The starting design is a 90-residue minibinder that lays its second helix across a sheet of its target, an FkbM family methyltransferase from Azospirillum.

Target: MPNAGAPQWTVRQVSLDREVERLSFEGPFLVKLDTHGTEREILAGAHRVLENCDLLVIEMYNYGEDSRRFPAMCQHVESLGFHCIDMAEPMYRDHDRAFWQVDFFFVRKERPEALYPSFR

Starting design: PRRLTLEEAARLAREALESGSDFDVAAIFRRAPALRIDPGGGEIILVSADNIFIIRTNRPNPDPDRHRRRSVRVVLRALQRFLRLQERDR

Co-folded model of the target and the binder:
């Protein structure tokens, strides 16, 4: 009889690194985060996956705590060895059109796409 | 059961967007045989097509239809970028 009271798989209960190892998933990976406030915790459990992650996409917000808003989050992702190469789908709040959220796209900083020696 | 290729996942995401269907991006990837993360409760932790992880929470959105359609567009762009990166590696 499987799993009466089966475990809930939250990022805080089960890291991405552990799940990828358990399931024998192979890279290179695409990882997309849309978690509205748990991104730092998920990234902390994903170091091995991120070493083999060709594209990391993170929904970032311009509201809430400064440590979880897009400027600090972008700096944090950069400290993990990534460089931003794209952003998509900016959203603006209705009452005054102020910037609300956007998805940032990152690649490993060692990749050619992360080198910015010239516009051309 | 056959795992979805990256191209098949991109096609399914595009079809979902074009149909105007009000469905969850996670529902698209539930067709992939390798996607089995059971969050229990109210959190969706990991949705994967073997090497693609889309991690979402089950938190309410003030406009869930707008957010869902936006999410599908971002996923499609991410898949297209990821495909291009794979081609350069070859």
């Amino acid at each position: 009889m499987p799993n009466a009271g089966a475990p809930q798989w939250t990022v805080r209960q089960v890291s991405l690194d552990r799940e990828v190892e358990r399931l024998s998933f192979e890279g290179p990976f695409l990882v997309k985060l849309d978690t509205h406030g748990t991104e730092r915790e998920i990234l902390a459990g994903a170091h091995r996956v991120l070493e083999n992650c060709d594209l990391l996409v993170i929904e970032m917000y311009n509201y809430g705590e400064d440590s979880r808003r897009f400027p600090a989050m972008c700096q944090h992702v950069e400290s993990l060895g990534f460089h931003c190469i794209d952003m998509a789908e900016p959203m603006y709040r209705d009452h005054d059109r102020a910037f609300w959220q956007v998805d940032f796209f990152f690649v490993r900083k060692e990749r050619p796409e992360a080198l910015y020696p010239s516009f051309r | 059961p056959r795992r979805l290729t990256l191209e098949e996942a991109a096609r399914l995401a595009r079809e979902a967007l074009e149909s105007g269907s009000d469905f969850d991006v996670a529902a698209i990837f539930r067709r992939a045989p390798a996607l089995r993360i059971d969050p229990g409760g109210g959190e969706i932790i990991l949705v994967s097509a073997d090497n693609i992880f889309i991690i979402r929470t089950n938190r309410p959105n003030p406009d869930p239809d707008r957010h869902r359609r936006r999410s599908v567009r971002v996923v499609l762009r991410a898949l297209q970028r990821f495909l291009r990166l794979q081609e350069r590696d070859r």

Along this helix, Val74, Ala78 and Phe82 cover a surface that includes target Leu30, Leu55 and Phe105, while arginines pair with target Asp86, Glu89 and Asp103. All structures and binding outcomes here are computed predictions, not measurements.

## Mutant 1

Problem: Binder Arg56 has no steady contact, Arg81 pairs with target Asp86, and Phe82 rests against target Leu30 and Leu55. What does R56N/R81P/F82E do?

Solution: Predicted affinity is far lower, and no reliable pose emerges. Proline probably disrupts the helix, while glutamate puts charge on a largely nonpolar patch.

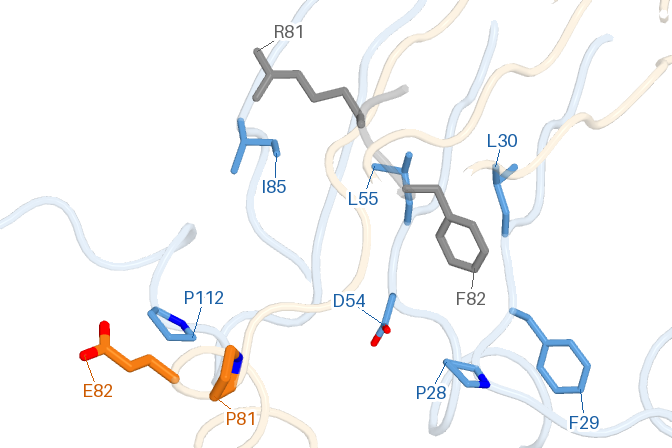
F82E/R81P overlaid on the earlier pose near target Leu30 and Leu55, with old side chains gray, new ones orange and target residues blue. Each close-up shows one of several predicted models, with close polar atoms joined by dashes; only those that persist from model to model count as bonds in the text.

## Mutant 2

Problem: L46R/F82Y/R88E alters a noncontacting leucine, that same phenylalanine and an arginine paired with target Glu113. How does it fare?

Solution: Predicted affinity is about unchanged. Binder Tyr82 keeps the ring's contacts and hydrogen-bonds to the backbone of target Pro28, while the salt bridge disappears. These effects may be small or may cancel.

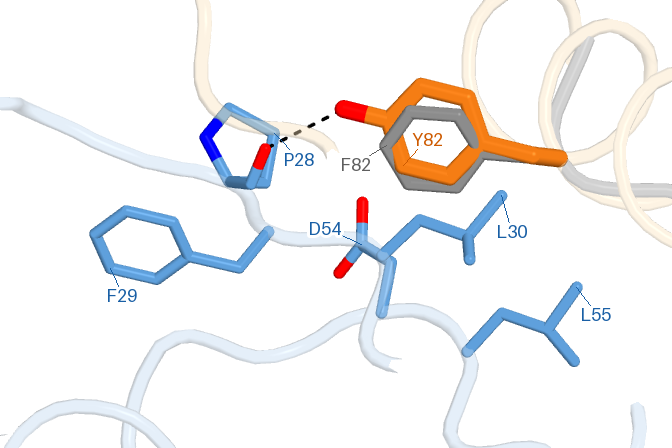
F82Y beside target Pro28, Phe29 and Leu30.

## Mutant 3

Problem: Binder Pro39 and Leu79 graze target Trp9 and Leu30, and Arg66 pairs with target Asp94. What follows from P39L/R66H/L79D?

Solution: The calculation strongly disfavors it and cannot place the binder reliably. Aspartate may destabilize the binder's helix, but the cause is unresolved.

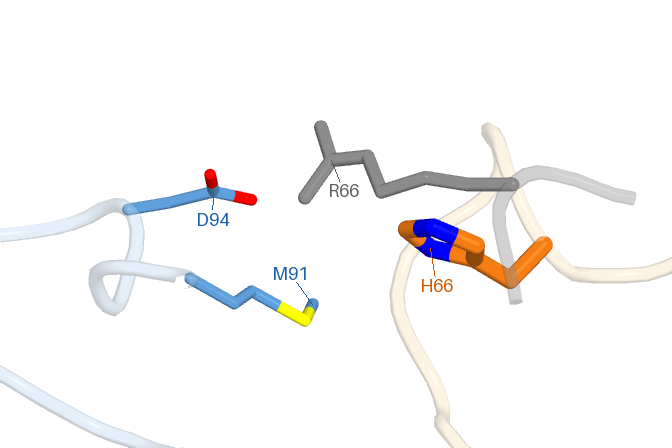
R66H overlaid on the earlier pose, near target Met91 and Asp94.

## Mutant 4

Problem: Binder Ile52 and Arg56 lack steady contacts, while Arg81 touches target Asp86 and Phe105. What about I52R/R56V/R81A?

Solution: It is predicted to bind far more tightly and becomes the working design. The pose shifts, and backbone hydrogen bonds join binder Arg52 to target Leu30 and binder Val56 to target Lys32 and Asp34. The valine also meets target Leu16 and Leu33. Its branched, nonpolar side chain suits a strand and plausibly encourages this pairing, though no replacement is tested alone. Binder Ala81 gives up the salt bridge.

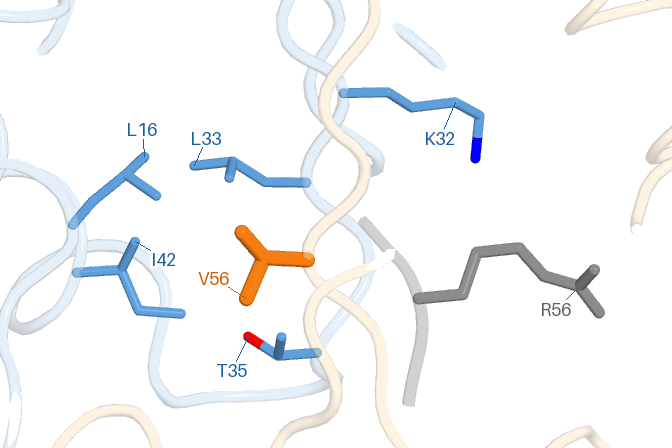
R56V near target Leu16 and Leu33, with the old binder overlaid on the new pose.

## Mutant 5

Problem: Binder Ile37 grazes target Val14, the backbone of binder Asp38 bonds to it, and Phe82 covers its patch. Does I37S/D38V/F82M help?

Solution: Predicted affinity is lower. Binder Ser37 takes over the backbone bond and Val38 meets target Ile42, but Met82 misses target Pro28. A flexible chain may cover this patch less well than a ring.

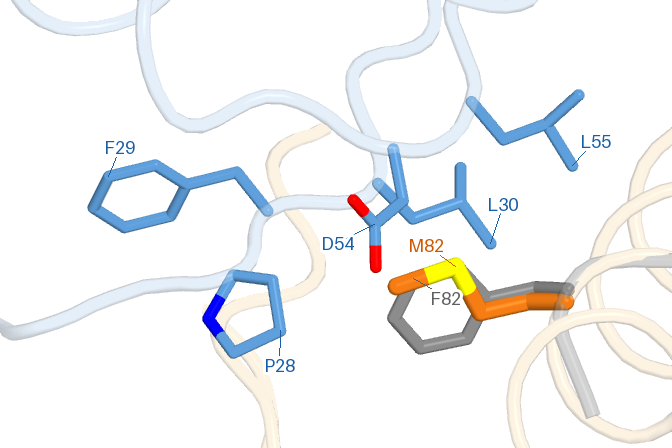
F82M among target Pro28, Leu30 and Leu55.

## Mutant 6

Problem: Binder Thr57 hydrogen-bonds to target Asp34, Ala78 sits against target Leu30 and Phe105, and Ala81 grazes target Leu55. What does T57V/A78R/A81I bring?

Solution: It is predicted to bind far worse, with no dependable pose. Arginine probably cannot fit the alanine's space, and valine lacks threonine's hydroxyl.

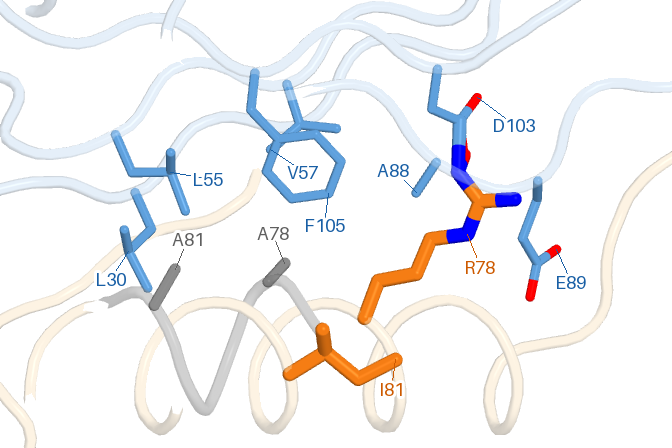
A78R/A81I near target Leu30, Leu55 and Phe105.

## Mutant 7

Problem: Binder Asp38 bonds to target Val14, Ile45 grazes target Leu16, and Val74 touches target Lys32, Glu89 and Asp103. How does D38E/I45A/V74I compare?

Solution: Predicted affinity is higher, making this the working design. Binder Glu38 and Ala45 have no steady contacts, Ile74 retains target Glu89 and Asp103, and binder Arg66 loses its salt bridge. The contacts do not explain the gain.

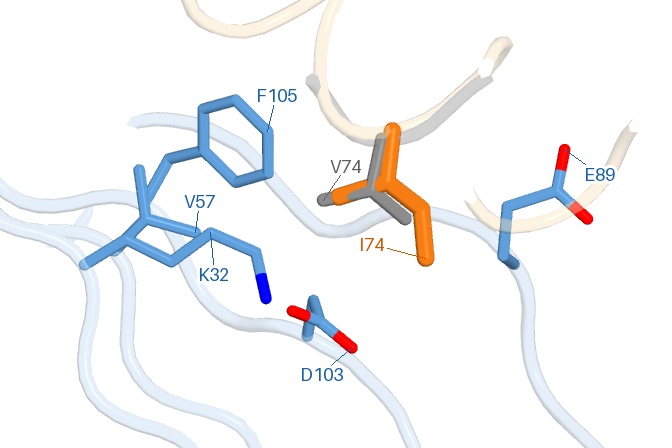
V74I near target Lys32, Glu89 and Asp103.

## Mutant 8

Problem: Binder Phe53 and Phe82 both touch target Leu30, and Ile74 meets target Glu89 and Asp103. What happens with F53Y/I74L/F82E?

Solution: The mutant is predicted to bind much more weakly. Binder Tyr53 and Leu74 keep those contacts, but Glu82 loses target Pro28 and Phe29 and lies near target Asp54. Lost packing and charge repulsion are likely causes.

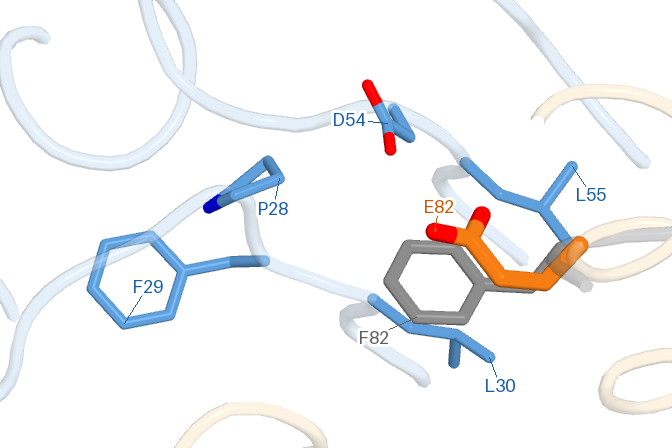
F82E beside target Leu30 and Asp54.

## Mutant 9

Problem: Binder Arg30 brushes target Phe25, Ile74 lies against target Asp103, and Phe82 spans its patch. Where does R30K/I74E/F82L lead?

Solution: Predicted affinity is much lower. Binder Glu74 pairs with target Lys32 but approaches target Asp34, Glu59 and Asp103, which probably repel it. Binder Leu82 retains only target Leu30.

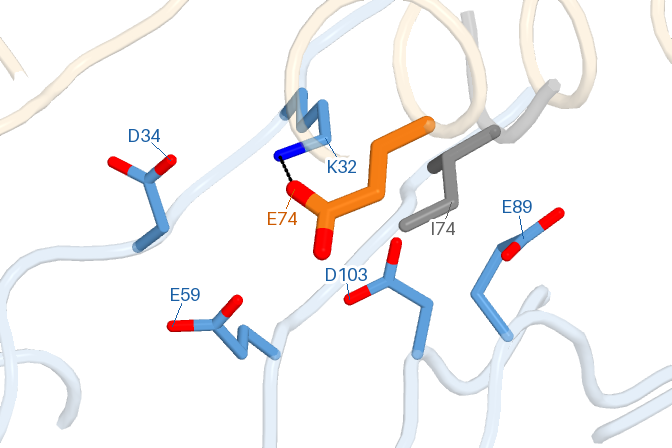
I74E among target Lys32, Asp34, Glu59 and Asp103.

## Mutant 10

Problem: Binder Leu35 has no steady partner, Phe53 touches target Leu30, and Arg77 pairs with target Asp86. What is the effect of L35F/F53H/R77K?

Solution: It is heavily disfavored by the calculation. Binder Phe35 reaches target Val14 and Lys77 keeps the salt bridge, but His53 only skims target Leu30. Poorer nonpolar packing may contribute, as may the contacts lost by binder Glu43 and Val47.

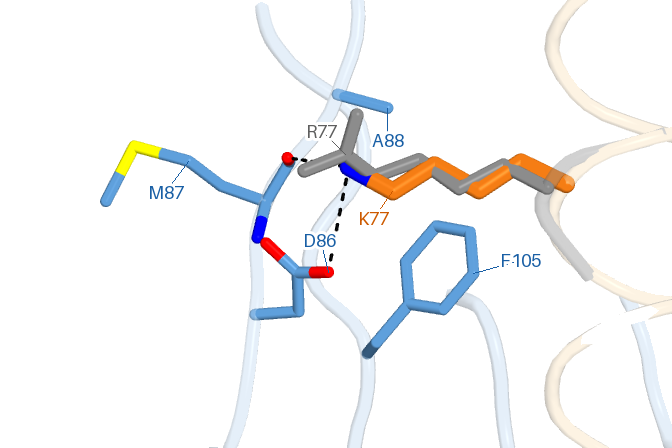
R77K beside target Asp86, Met87 and Phe105.

## Mutant 11

Problem: Binder Ile54 touches target Phe29, Ala78 meets target Leu30 and Phe105, and Arg88 pairs with target Glu113. Does I54V/A78S/R88Q matter?

Solution: It is predicted to bind far worse. Binder Val54 keeps its backbone bonds but loses target Phe29, Ser78 loses target Phe105, and the salt bridge goes. Strand pairing seems to need support from side chains.

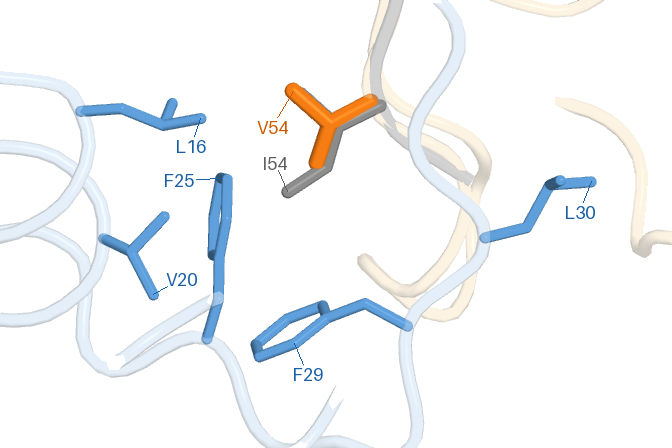
I54V near target Phe29 and Leu30.

## Mutant 12

Problem: Binder Arg52 bonds to target Leu30, Ile55 rests on target Lys32, and Arg88 pairs with target Glu113. What comes of R52M/I55E/R88V?

Solution: Predicted affinity is far lower. Binder Met52 adds target Pro28 and Glu55 forms a salt bridge with target Lys32, but binder Glu43, Val47 and Val88 lose contacts. The losses apparently outweigh the gains.

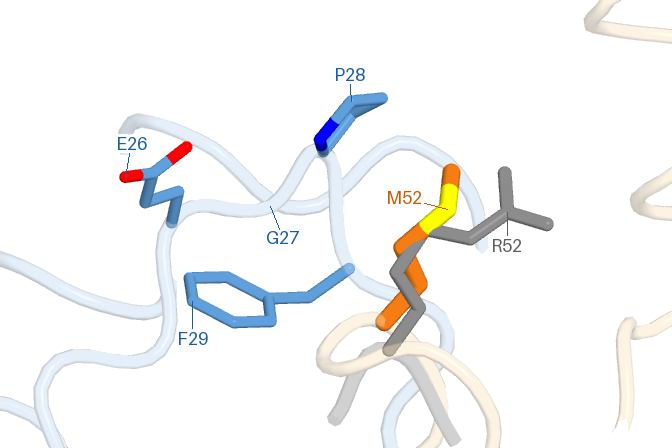
R52M beside target Pro28 and Phe29.

## Mutant 13

Problem: In the binder's loops, Arg36 grazes target Arg12, Asn51 touches target Phe25, and Asn58 bonds to target Thr35 and His36. How does R36V/N51G/N58D fare?

Solution: The calculation finds little difference, so the working design stays. Binder Val36 gains backbone bonds to target Arg12 and Val14, Gly51 loses packing, and Asp58 keeps the bond to target His36. These changes may offset one another.

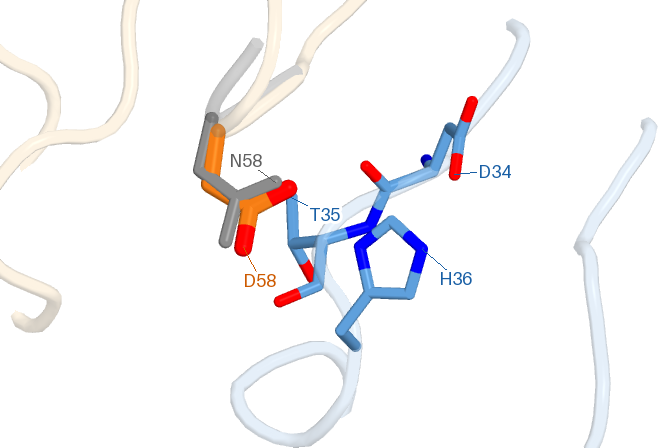
N58D beside target Thr35 and His36.

## Mutant 14

Problem: Binder Arg52, Ile74 and Arg77 contact target Leu30, Asp103 and Asp86, respectively. What does R52Y/I74V/R77K do?

Solution: It is predicted to bind far more weakly. Those contacts survive and others appear, leaving no clear local explanation. As in the earlier R77K mutant, binder Glu43 and Val47 lose their partners.

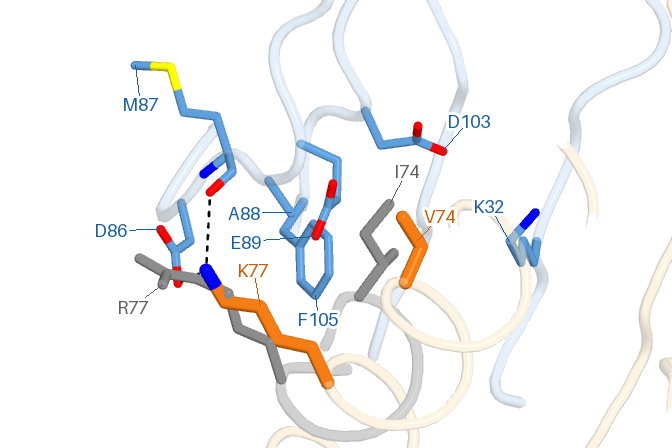
I74V/R77K near target Asp86, Asp103 and Phe105.

## Mutant 15

Problem: Binder Arg36 brushes target Arg12 and Gln13, while Phe53 and Phe82 share target Leu30. What about R36L/F53P/F82L?

Solution: The calculation strongly disfavors it. The pose shifts, binder Pro53 has no steady contact, and Leu82 loses target Pro28 and Phe29. Proline, with its constrained backbone, probably distorts the pairing strand.

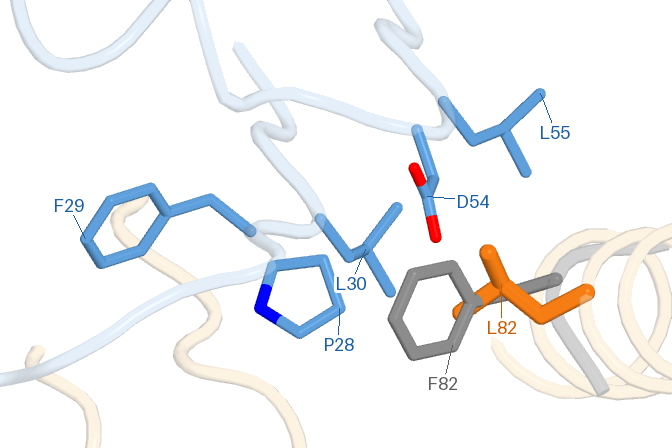
F82L among target Pro28, Phe29 and Leu30.

## Mutant 16

Problem: Binder Glu43 touches target Thr35 and Thr38, while binder Arg36 and Leu79 make only glancing contacts. How does R36Y/E43Q/L79H compare?

Solution: Predicted affinity is much lower. Binder Gln43 keeps both partners, but binder Asn58 and Arg59 lose contacts with target His36. Like aspartate earlier, a polar replacement for binder Leu79 may unsettle the fold.

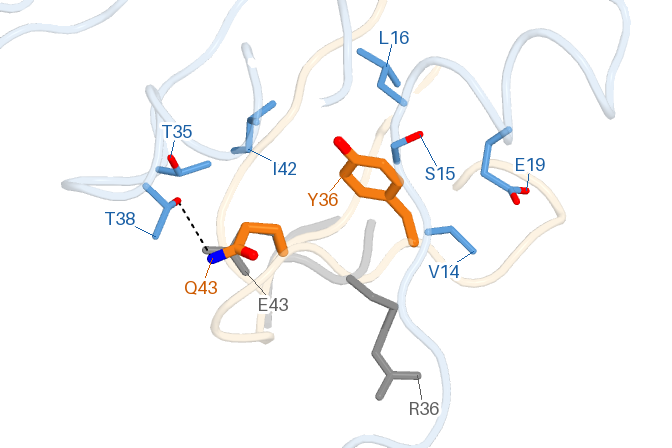
E43Q/R36Y near target Val14, Glu19, Thr35 and Thr38.

## What the target wants

The best design is mutant 7, which carries D38E/I45A/I52R/R56V/V74I/R81A and is predicted to bind far better than the start.

Final design: PRRLTLEEAARLAREALESGSDFDVAAIFRRAPALRIEPGGGEIALVSADNRFIIVTNRPNPDPDRHRRRSVRIVLRALQAFLRLQERDR

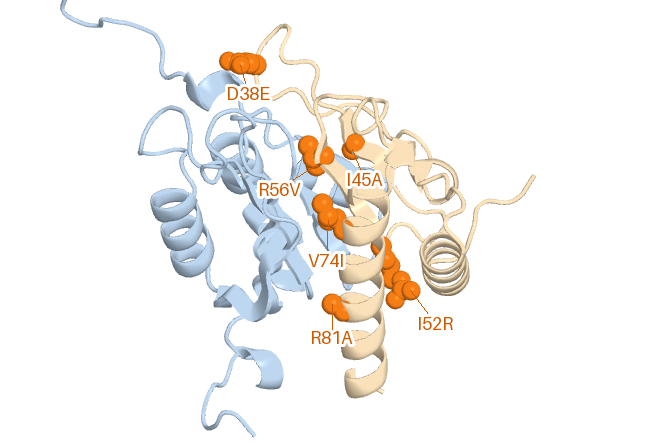
The final complex, with the target pale blue, the binder pale orange and replaced side chains as orange spheres.

The predictions favor a paired strand alongside the helix. Binder positions 52, 54 and 56 make backbone bonds to target Leu30, Lys32 and Asp34, supported by nonpolar Phe53, Ile54, Ile55 and Val56 on the binder. Nearby, binder Glu43 holds target Thr38, and binder Asn58 holds target His36.

On the binder's helix, they favor isoleucine at 74, a small alanine at 78 and an aromatic ring at 82, with Arg73, Arg77 and Arg88 facing target carboxylates. The salt bridge from binder position 81 appears dispensable.

They disfavor proline within the binder's strand or helix, acids at 74 or 82, and polar residues at 78 or 79. Because the replacements come in groups, each of these preferences remains an inference.